# Substitutions in an antibody Fv modelled against a Thiomicrorhabdus acyl-CoA-binding protein

The starting design was an antibody Fv of 232 residues, directed at the acyl-CoA-binding protein of Thiomicrorhabdus.

Target sequence: MSTPEPQNLSEALELYNDLYALTSQTQGFPYAEECLLSALYRQATIGDCIGSRPSRKEYFERHKFDVWHELKGMPQEDAEVLFIQELMRVNQELTQTIETTAA

Starting design: VH: QVQLQESGPGLVKPSQTLSLTCTVSGGSDRKSFYVLSWIRQPPGKGLEWIGVIYLGYIKFYSPSLKSRVSISWDTSKNQFSLKLSSVTPADTAVYYCARLGDSLSPAAFDYWGQGTMVTVSS VL: QSALTQPPSVSGTPGQSVTISCAGANNDIEDYDYVSWYQQLPGTAPKLMIYKVNQRPSGIPDRFSGSKSGNTASLTISGLQAEDEADYYCASEDDYGAAVFGTGTKLTVL

Computed backbone of the complex, before any changes:
């Protein structure tokens, strides 16, 4: 119970960047969670998926795009709520993992 | 460590809906981050991917089964479910649930259930 | 799109090396560095032996190795042992994001 919940997308993005920086000192940000958070952020800021699907050689960017595409129809305000919720879940998981490793 | 256990009826009649559950246990500190798939294997044949649920609610299905398949996750029960409608004898197979390991390594399933045999017969 | 072709069977004697091929259609393997290999003993679930073409999960002996050349991936088992007798499957992802398994290879240890 150490990190207050972000009240908006801007505060959530700051927390995300802090977590990303923190994980760069260990095993990196979990890939699945990064894809979901990326997709929710794009859905919250842009809306439904637009643009061209990345090539097969850009697998990570292609997967992010595909996850975003599957959010089609989700209202932007709902995506913001989910982004914050998922970010808080990731924060709790990563904080527990780091504390266990450091101990 | 994560453990996966499939359950459901072993016999289903043609035209009915096949319904299976996979109970996920162990590794409880990562429940919300599972990437889970259903994979089946007809007797004496190869493996066929059915679909995946990503982090509890993002779903991708095999194009050949998409019209008949539904996958879902129940957080309160740690259960991953499959429903396959309008079954025929061609749907007879061992059904596995599996976890995609490194979440960006396609088709790298590191934990599998033991499988459950489903026979579609009148 | 069951697009990954494997030989139906291969055989070897203890101590030899064997190689199982996995050929993709339409550059399915050439453009991706994501090929996995599974061992399936009779009556059991598949076991992940190799991922990302040549990476071994923890606990997999280094006599199991993977490689890729063009649109063909290969699993090599060196120092063949009787317990290696099993079915082997490669796996990848098709152009539409679906997991695709190879046709399977029965390895017989003579």
């Amino acid at each position: 119970m150490s990190t207050p919940e972000p009240q908006n997308l801007s505060e959530a993005l700051e927390l995300y960047n802090d977590l990303y920086a923190l994980t760069s000192q260990t095993q990196g940000f979990p890939y699945a969670e990064e894809c979901l958070l990326s997709a929710l952020y794009r859905q919250a800021t842009i809306g439904d998926c637009i643009g061209s699907r990345p090539s097969r050689k850009e697998y990570f960017e292609r997967h992010k795009f595909d996850v975003w595409h599957e959010l089609k129809g989700m209202p932007q305000e709902d995506a913001e709520v989910l982004f914050i919720q998922e970010l808080m879940r990731v924060n709790q998981e990563l904080t527990q993992t780091i504390e266990t490793t450091a101990a | 460590q994560v453990q996966l256990q499939e359950s459901g009826p072993g016999l289903v009649k043609p035209s009915q809906t096949l319904s299976l559950t996979c109970t996920v246990s162990g590794g409880s500190d990562r429940k919300s981050f599972y990437v889970l798939s259903w994979i089946r294997q007809p007797p004496g044949k190869g493996l066929e991917w059915i679909g995946v649920i990503y982090l509890g609610y993002i779903k991708f299905y095999s194009p050949s089964l998409k019209s008949r398949v539904s996958i879902s996750w129940d957080t309160s029960k740690n259960q991953f479910s499959l429903k396959l409608s309008s079954v025929t004898p061609a749907d007879t197979a061992v059904y596995y649930c599996a976890r995609l390991g490194d979440s960006l390594s396609p088709a790298a399933f590191d934990y599998w259930g033991q499988g459950t045999m489903v026979t579609v017969s009148s | 799109q069951s697009a990954l072709t494997q030989p139906p069977s291969v055989s070897g004697t203890p101590g030899q090396s064997v190689t199982i091929s996995c050929a993709g259609a339409n550059n399915d393997i050439e453009d991706y560095d994501y090929v996995s290999w599974y061992q399936q003993l009779p009556g059991t679930a598949p076991k992940l032996m190799i991922y990302k073409v040549n990476q071994r999960p923890s606990g997999i002996p280094d006599r199991f190795s993977g490689s890729k050349s063009g649109n063909t991936a290969s699993l090599t088992i060196s120092g063949l042992q009787a317990e290696d007798e099993a079915d082997y499957y490669c796996a990848s992802e098709d152009d539409y994001g679906a997991a695709v398994f190879g046709t399977g290879t029965k390895l017989t240890v003579l």

All structures and changes in binding described here came from computation, not experiment. Residues are numbered sequentially along each chain.

The heavy chain lay against the target's helices, with CDR-H1 near Glu33, Arg89 and Glu93, CDR-H2 spanning Ala32, Leu36, Val67 and Leu71, and CDR-H3 on Tyr31 and Tyr59. The light chain brought two aspartates to the target's Arg56 and Arg62. Each mutant was made from, and compared with, the baseline, meaning the best design up to that point.

## Heavy p.Tyr54Pro + p.Tyr57Phe + p.Phe60Leu + light p.Asp31Glu

Heavy Tyr54 hydrogen-bonded to the backbone of target Ala32 and packed against Ala32, Leu36 and His63. Heavy Phe60 covered target Asp66, Val67 and Glu70, while heavy Tyr57 and light Asp31 made only glancing contacts. The model expected binding to fall. It could not place the mutant reliably, perhaps because two aromatic rings had left CDR-H2.

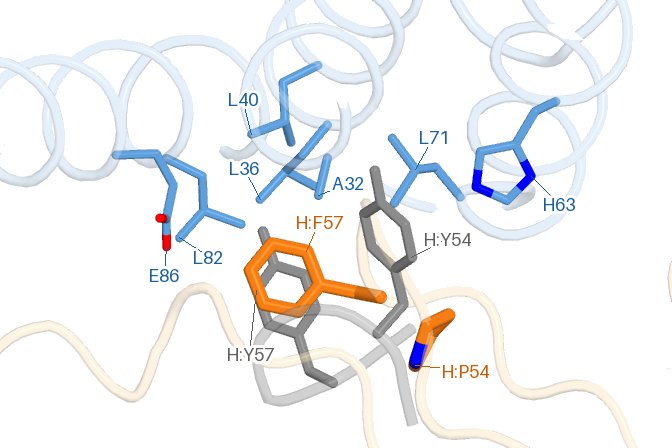
Heavy p.Tyr54Pro + p.Tyr57Phe laid onto the earlier pose near target Ala32, Leu36 and His63, with old side chains gray, new ones orange and target residues blue. The close-ups each come from a single predicted structure, whose polar contacts are dashed; the text goes by what most predictions agree on, which may be fewer bonds.

## Heavy p.Tyr54Thr + p.Lys59Val

Heavy Tyr54 was replaced together with Lys59, which grazed target Glu70. The mutant's predicted binding underperformed the baseline, and its position was uncertain. Threonine retains a hydroxyl but was probably too short to stand in for tyrosine.

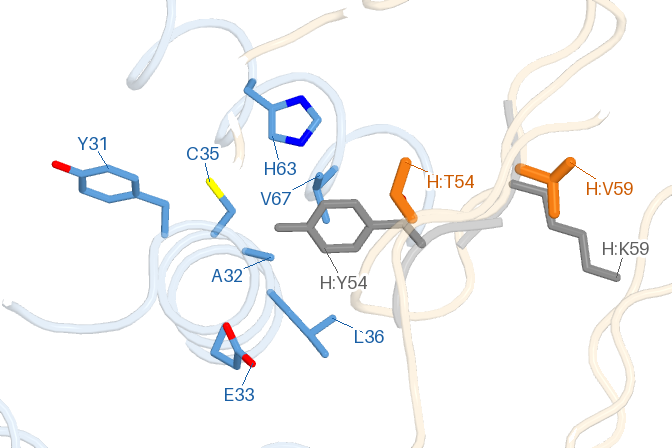
Heavy p.Tyr54Thr + p.Lys59Val laid onto the earlier pose near target Ala32, Leu36 and His63.

## Heavy p.Tyr54Phe

This substitution removed only the hydroxyl from the ring beside target Ala32. The mutant looked like a worse binder in the model, with no dependable pose. The hydroxyl therefore appeared to matter in the starting design, plausibly through its bond to the target's backbone.

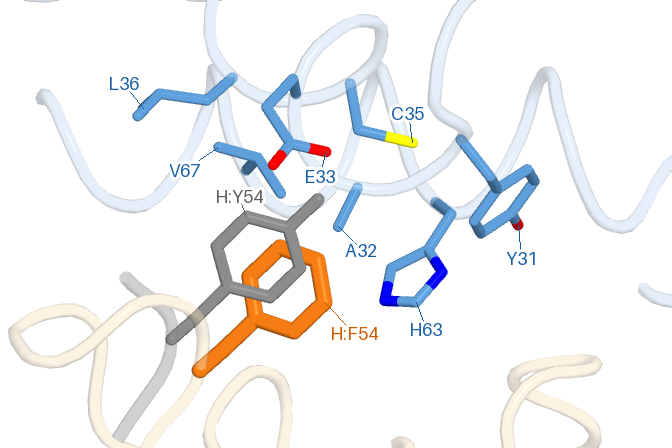
Heavy p.Tyr54Phe near target Ala32, Leu36 and His63.

## Heavy p.Asp29Glu + p.Phe33Lys + p.Phe60Tyr + light p.Tyr32Gln

Heavy Phe33 rested on target Glu33, Arg89, Val90 and Glu93, the last of which heavy Asp29 brushed. Heavy Phe60 lay over target Val67, and light Tyr32 against target Arg56. Affinity was predicted to decrease, and no clear pose emerged. Trading two packed rings for flexible polar side chains may have contributed.

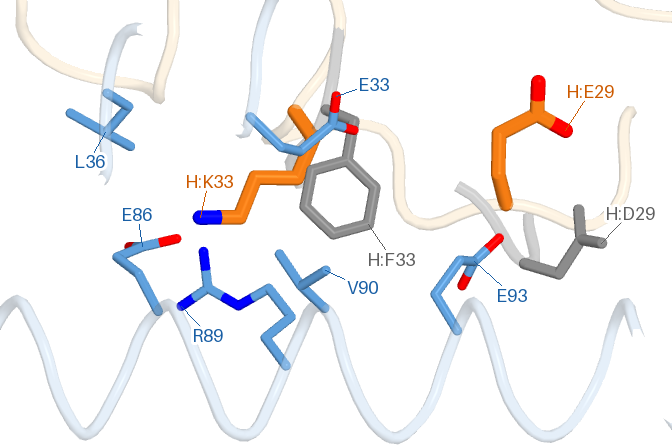
Heavy p.Phe33Lys + p.Asp29Glu laid onto the earlier pose near target Glu33, Arg89 and Glu93.

## Heavy p.Asp29Glu + p.Tyr54Glu + light p.Asn27Lys + p.Asp95Ala

Light Asp95 formed salt bridges with target Arg56 and Arg62, and heavy Tyr54 sat against target Ala32 and Leu36. Heavy Asp29 and light Asn27 were peripheral. The model expected binding to fall and left the pose unresolved. Alanine cannot pair with arginine, and glutamate suits a nonpolar patch poorly, so either could have been responsible.

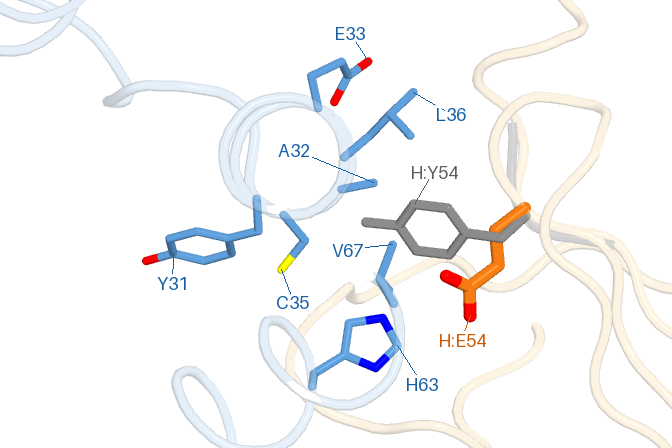
Heavy p.Tyr54Glu laid onto the earlier pose near target Ala32, Glu33 and Leu36.

## Light p.Gly97Ser

Light Gly97, in CDR-L3, only skimmed target Arg53. The mutant's predicted binding outperformed the baseline, and it became the new baseline.

Ser97 made no lasting contact, and two hydrogen bonds disappeared: heavy Tyr54 to target Ala32, and the light Asp28 backbone to target Arg56. The contacts thus did not explain the gain, although serine may have restrained the loop. The Tyr54 bond was evidently dispensable in this background.

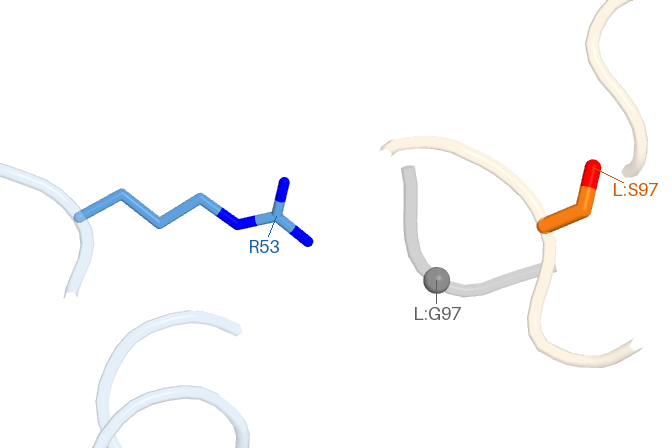
Light p.Gly97Ser beside target Arg53.

## Heavy p.Arg30Ser + p.Val35Tyr + p.Leu55Phe + p.Ser105Pro

Heavy Arg30 leaned on target Glu93, and heavy Leu55 on target Ala32 and Leu36. Heavy Val35 and Ser105 just reached target Ala32 and Tyr59, respectively. The mutant looked like a far better binder in the model, and all four substitutions were carried forward.

Tyr35 now packed on target Ala32 and hydrogen-bonded to Glu33, while Phe55 covered Ala32, Glu33 and Leu36. Ser30 and Pro105 touched the target only lightly, and heavy Leu104 and Pro106 lost their packing on target Tyr31 and Tyr59. Fuller aromatic coverage around Ala32 was a plausible reason for the gain, but no substitution was tested alone.

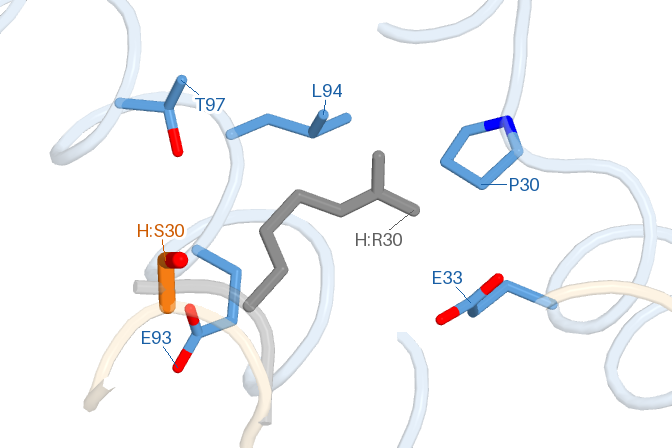
Heavy p.Arg30Ser near target Glu33 and Glu93.

## Heavy p.Tyr57Asn + p.Ile58Phe + light p.Asp28Glu + p.Asp95Arg

In the new baseline, heavy Tyr57 packed on target Leu36 and hydrogen-bonded to Glu86, and heavy Ile58 met target Val67 and Leu71. Light Asp28 paired with target Arg56, and light Asp95 with Arg56 and Arg62. Affinity was predicted to decrease sharply, and the complex could not be modelled with confidence. An arginine facing two arginines was a likely liability, though disturbed CDR-H2 packing may also have counted.

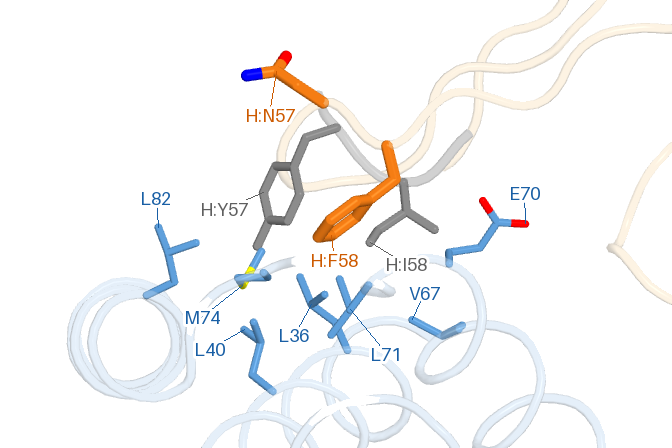
Heavy p.Ile58Phe + p.Tyr57Asn near target Leu36, Val67 and Leu71.

## Heavy p.Ser30Ala + p.Phe55Leu

Heavy Ser30 grazed target Glu93, while Phe55, here returned to leucine, spanned target Ala32, Glu33 and Leu36. The model expected binding to fall steeply. Leu55 reached only Leu36 and Ala30 had no steady partner, although heavy Tyr54 regained packing on Ala32. This suggested that the broader ring was valuable, but the loss of the serine hydroxyl could not be excluded as a cause.

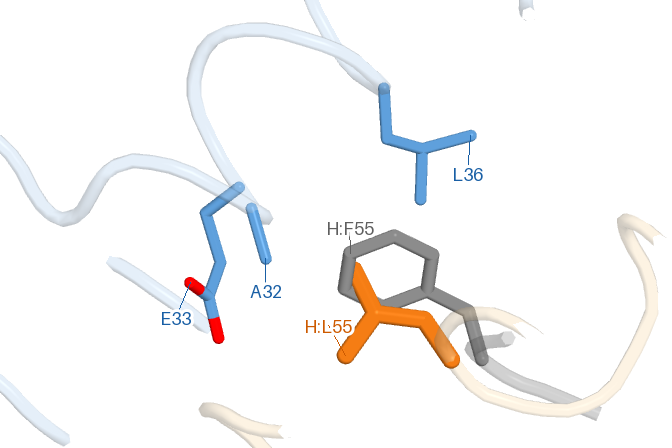
Heavy p.Phe55Leu against target Ala32, Glu33 and Leu36.

## Light p.Ala98Arg

Light Ala98 had no consistent contact with the target. The mutant's predicted binding underperformed the baseline by a wide margin. Arg98 found no partner either, and light Asp95 even gained a salt bridge to target Arg53, so the contacts offered no explanation. A bulky cation may have perturbed CDR-L3 or been unwelcome in a loop facing arginines.

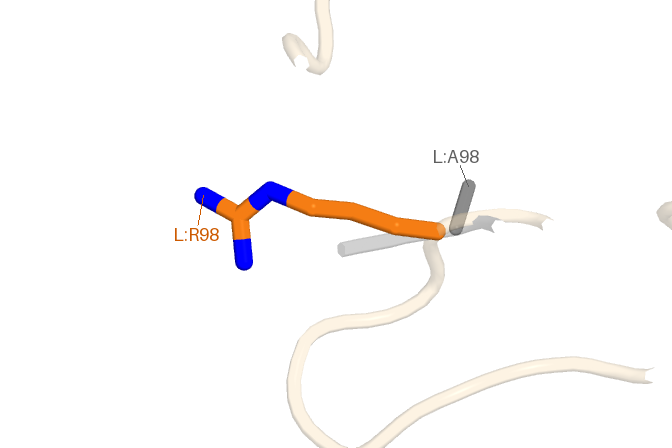
Light p.Ala98Arg, with no target residue close enough to be drawn.

## Heavy p.Ser32Phe + p.Asp102Phe + p.Pro105Arg + light p.Tyr32Leu

Light Tyr32 packed against target Arg56 and Tyr59. Heavy Asp102 and Pro105 brushed target Ala32 and His63, respectively, and heavy Ser32 had no regular partner. The mutant looked like a far worse binder in the model.

Neither new phenylalanine engaged the target, and Arg105 merely grazed Tyr59. Light Leu32 kept Tyr59 but lost Arg56, as did light Asp31, which had formed a salt bridge there. A looser hold on Arg56 may explain part of the decline.

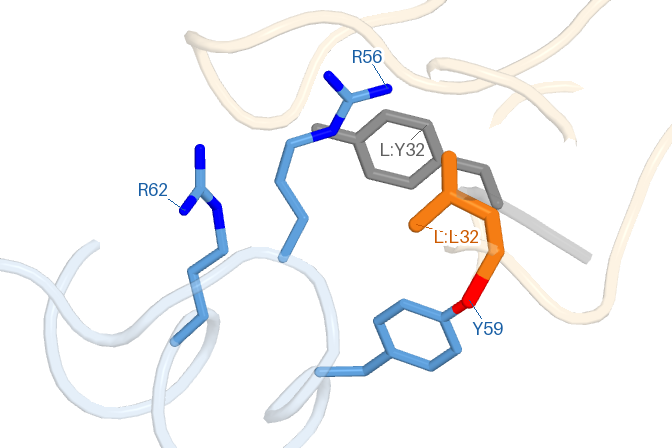
Light p.Tyr32Leu near target Arg56, Tyr59 and Arg62.

## Heavy p.Asp29Glu + p.Phe60Tyr + p.Leu104Asp + light p.Asp28Glu

Heavy Phe60 lay across target Asp66, Val67 and Glu70, and light Asp28 was paired with target Arg56. Heavy Asp29 and Leu104 lacked stable contacts. Affinity was predicted to decrease greatly, with no trustworthy pose. Three of the substitutions were conservative, but a new charge in CDR-H3 or an overlong acid at light position 28 could have upset the fit.

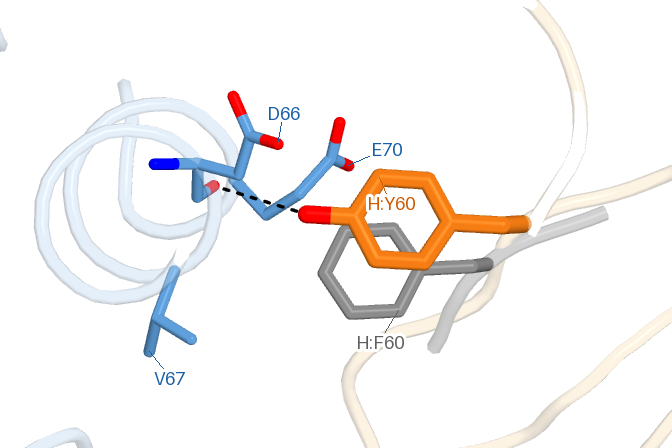
Heavy p.Phe60Tyr near target Asp66, Val67 and Glu70.

## Heavy p.Phe33Tyr + light p.Tyr96Ser

By this stage, neither heavy Phe33 nor light Tyr96 touched the target consistently. The model expected binding to rise, and this mutant became the baseline. The new residues also stayed off the target, while light Asp31 lost its salt bridge to target Arg56 and gained packing on Lys57. These changes gave no clear reason for the improvement, which may have been indirect.

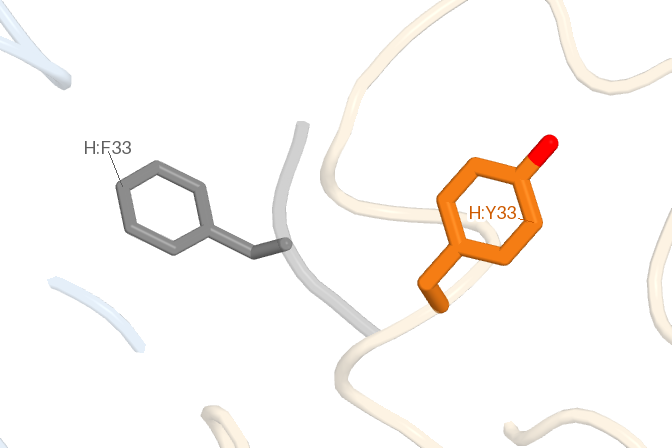
Heavy p.Phe33Tyr, with the old binder laid onto the new pose and no target residue near enough to be drawn.

## Heavy p.Phe55Met + p.Phe60Tyr + light p.Asp28Glu + p.Asp95Glu

Heavy Phe55 and Phe60 covered the target patches around Leu36 and Val67, while light Asp28 and Asp95 held target Arg56, with Asp95 also reaching Arg62. The mutant's predicted binding fell far short of the baseline, and no convincing pose was found. Since charge was preserved, side-chain shape and length probably mattered at one or more of these sites.

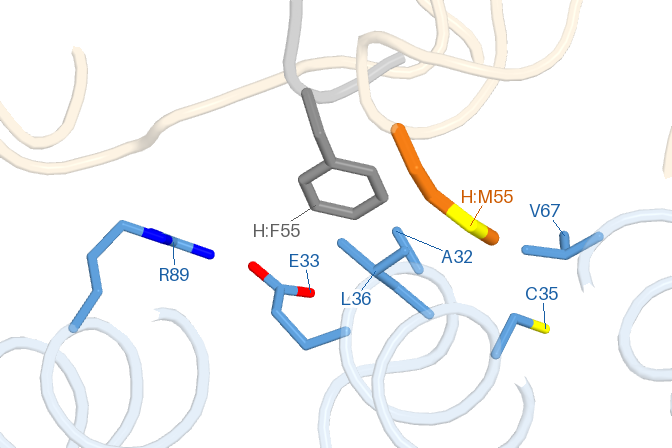
Heavy p.Phe55Met near target Ala32, Glu33 and Leu36.

## Heavy p.Lys31Ser + p.Tyr34Asp + p.Phe55Tyr + p.Asp102Arg

Heavy Lys31 formed a salt bridge with target Glu33, beside the patch covered by heavy Phe55. Heavy Tyr34 skimmed target Arg89, and heavy Asp102 had no steady partner. The mutant looked like a much worse binder in the model.

The pose shifted. Ser31 and Asp34 were disengaged, Tyr55 touched only target Leu36, and heavy Tyr35 moved its hydrogen bond from target Glu33 to His63. Heavy Tyr57 left target Leu36, and light Glu93 lost its bond to target His63. New salt bridges from Arg102 to target Glu33 and Glu93 apparently could not compensate.

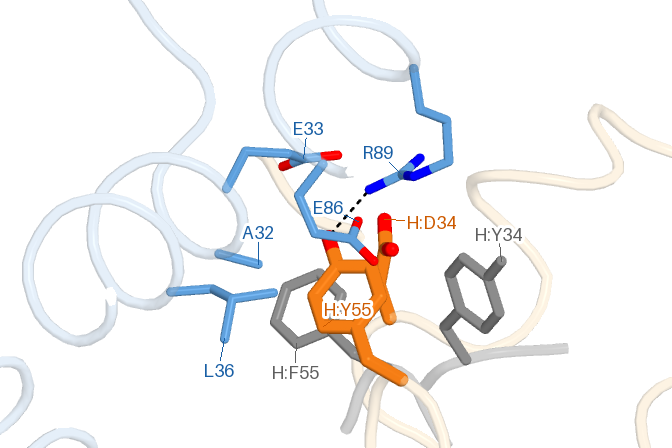
Heavy p.Phe55Tyr + p.Tyr34Asp near target Glu33, Leu36 and Arg89.

## Heavy p.Tyr57Ile + light p.Asp95Gly

Heavy Tyr57 rested on target Leu36. Light Asp95 bridged target Arg56 and Arg62, and its backbone bonded to Arg53. Affinity was predicted to decrease markedly.

In a shifted pose, Ile57 only brushed target Met74 and Leu82, and Gly95 made just a backbone hydrogen bond to target Arg62. Light Asp31 and Glu93 let go of target Arg56 and His63, respectively. Weakening an anchor on each chain probably allowed the Fv to slip.

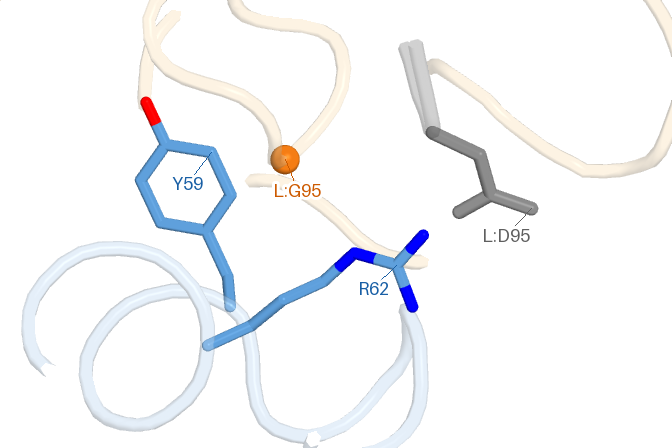
Light p.Asp95Gly near target Tyr59 and Arg62, with the old binder laid onto the new pose.

## The resulting design

The best design carried heavy p.Arg30Ser + p.Phe33Tyr + p.Val35Tyr + p.Leu55Phe + p.Ser105Pro + light p.Tyr96Ser + p.Gly97Ser. It was predicted to bind far better than the start, with moderate confidence in the modelled interface.

Final sequence: VH: QVQLQESGPGLVKPSQTLSLTCTVSGGSDSKSYYYLSWIRQPPGKGLEWIGVIYFGYIKFYSPSLKSRVSISWDTSKNQFSLKLSSVTPADTAVYYCARLGDSLPPAAFDYWGQGTMVTVSS VL: QSALTQPPSVSGTPGQSVTISCAGANNDIEDYDYVSWYQQLPGTAPKLMIYKVNQRPSGIPDRFSGSKSGNTASLTISGLQAEDEADYYCASEDDSSAAVFGTGTKLTVL

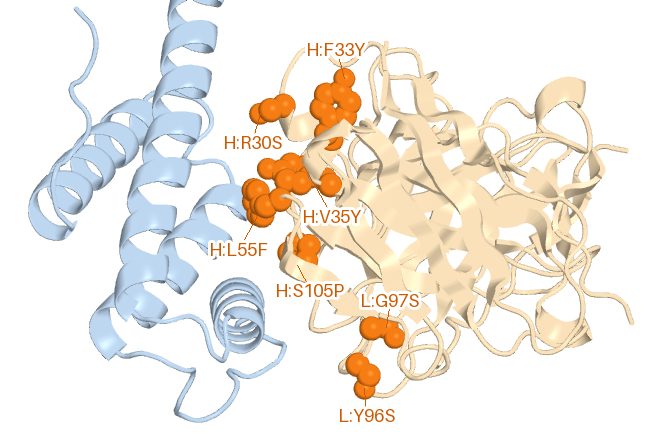
The whole final complex, with the target pale blue, the binder pale orange and side chains that differ from the start shown as orange spheres.

## What the predictions favored

On the target's helices, the predictions favored broad aromatic and nonpolar side chains: heavy Phe55 over Ala32 and Leu36, heavy Tyr57 on Leu36, and heavy Ile58 and Phe60 around Val67. Polar partners bordered this patch, with heavy Lys31 and Tyr35 engaging target Glu33 and heavy Ser30 bonding to target Glu93.

The target's basic residues were best met by short acids, with light Asp28 at Arg56 and light Asp95 at Arg56 and Arg62. Light Tyr32, Asp33 and Tyr34 surrounded target Tyr59, while light Glu93 and heavy Pro105 met target His63.

The predictions argued against replacing heavy Tyr54 in the starting design, and against arginine at light position 98. Every mutant that replaced heavy Phe55 or Phe60, or light Asp28 or Asp95, also fared worse, even with similar residues. Those substitutions always came in groups, so the evidence favored keeping these anchors together without establishing the worth of each.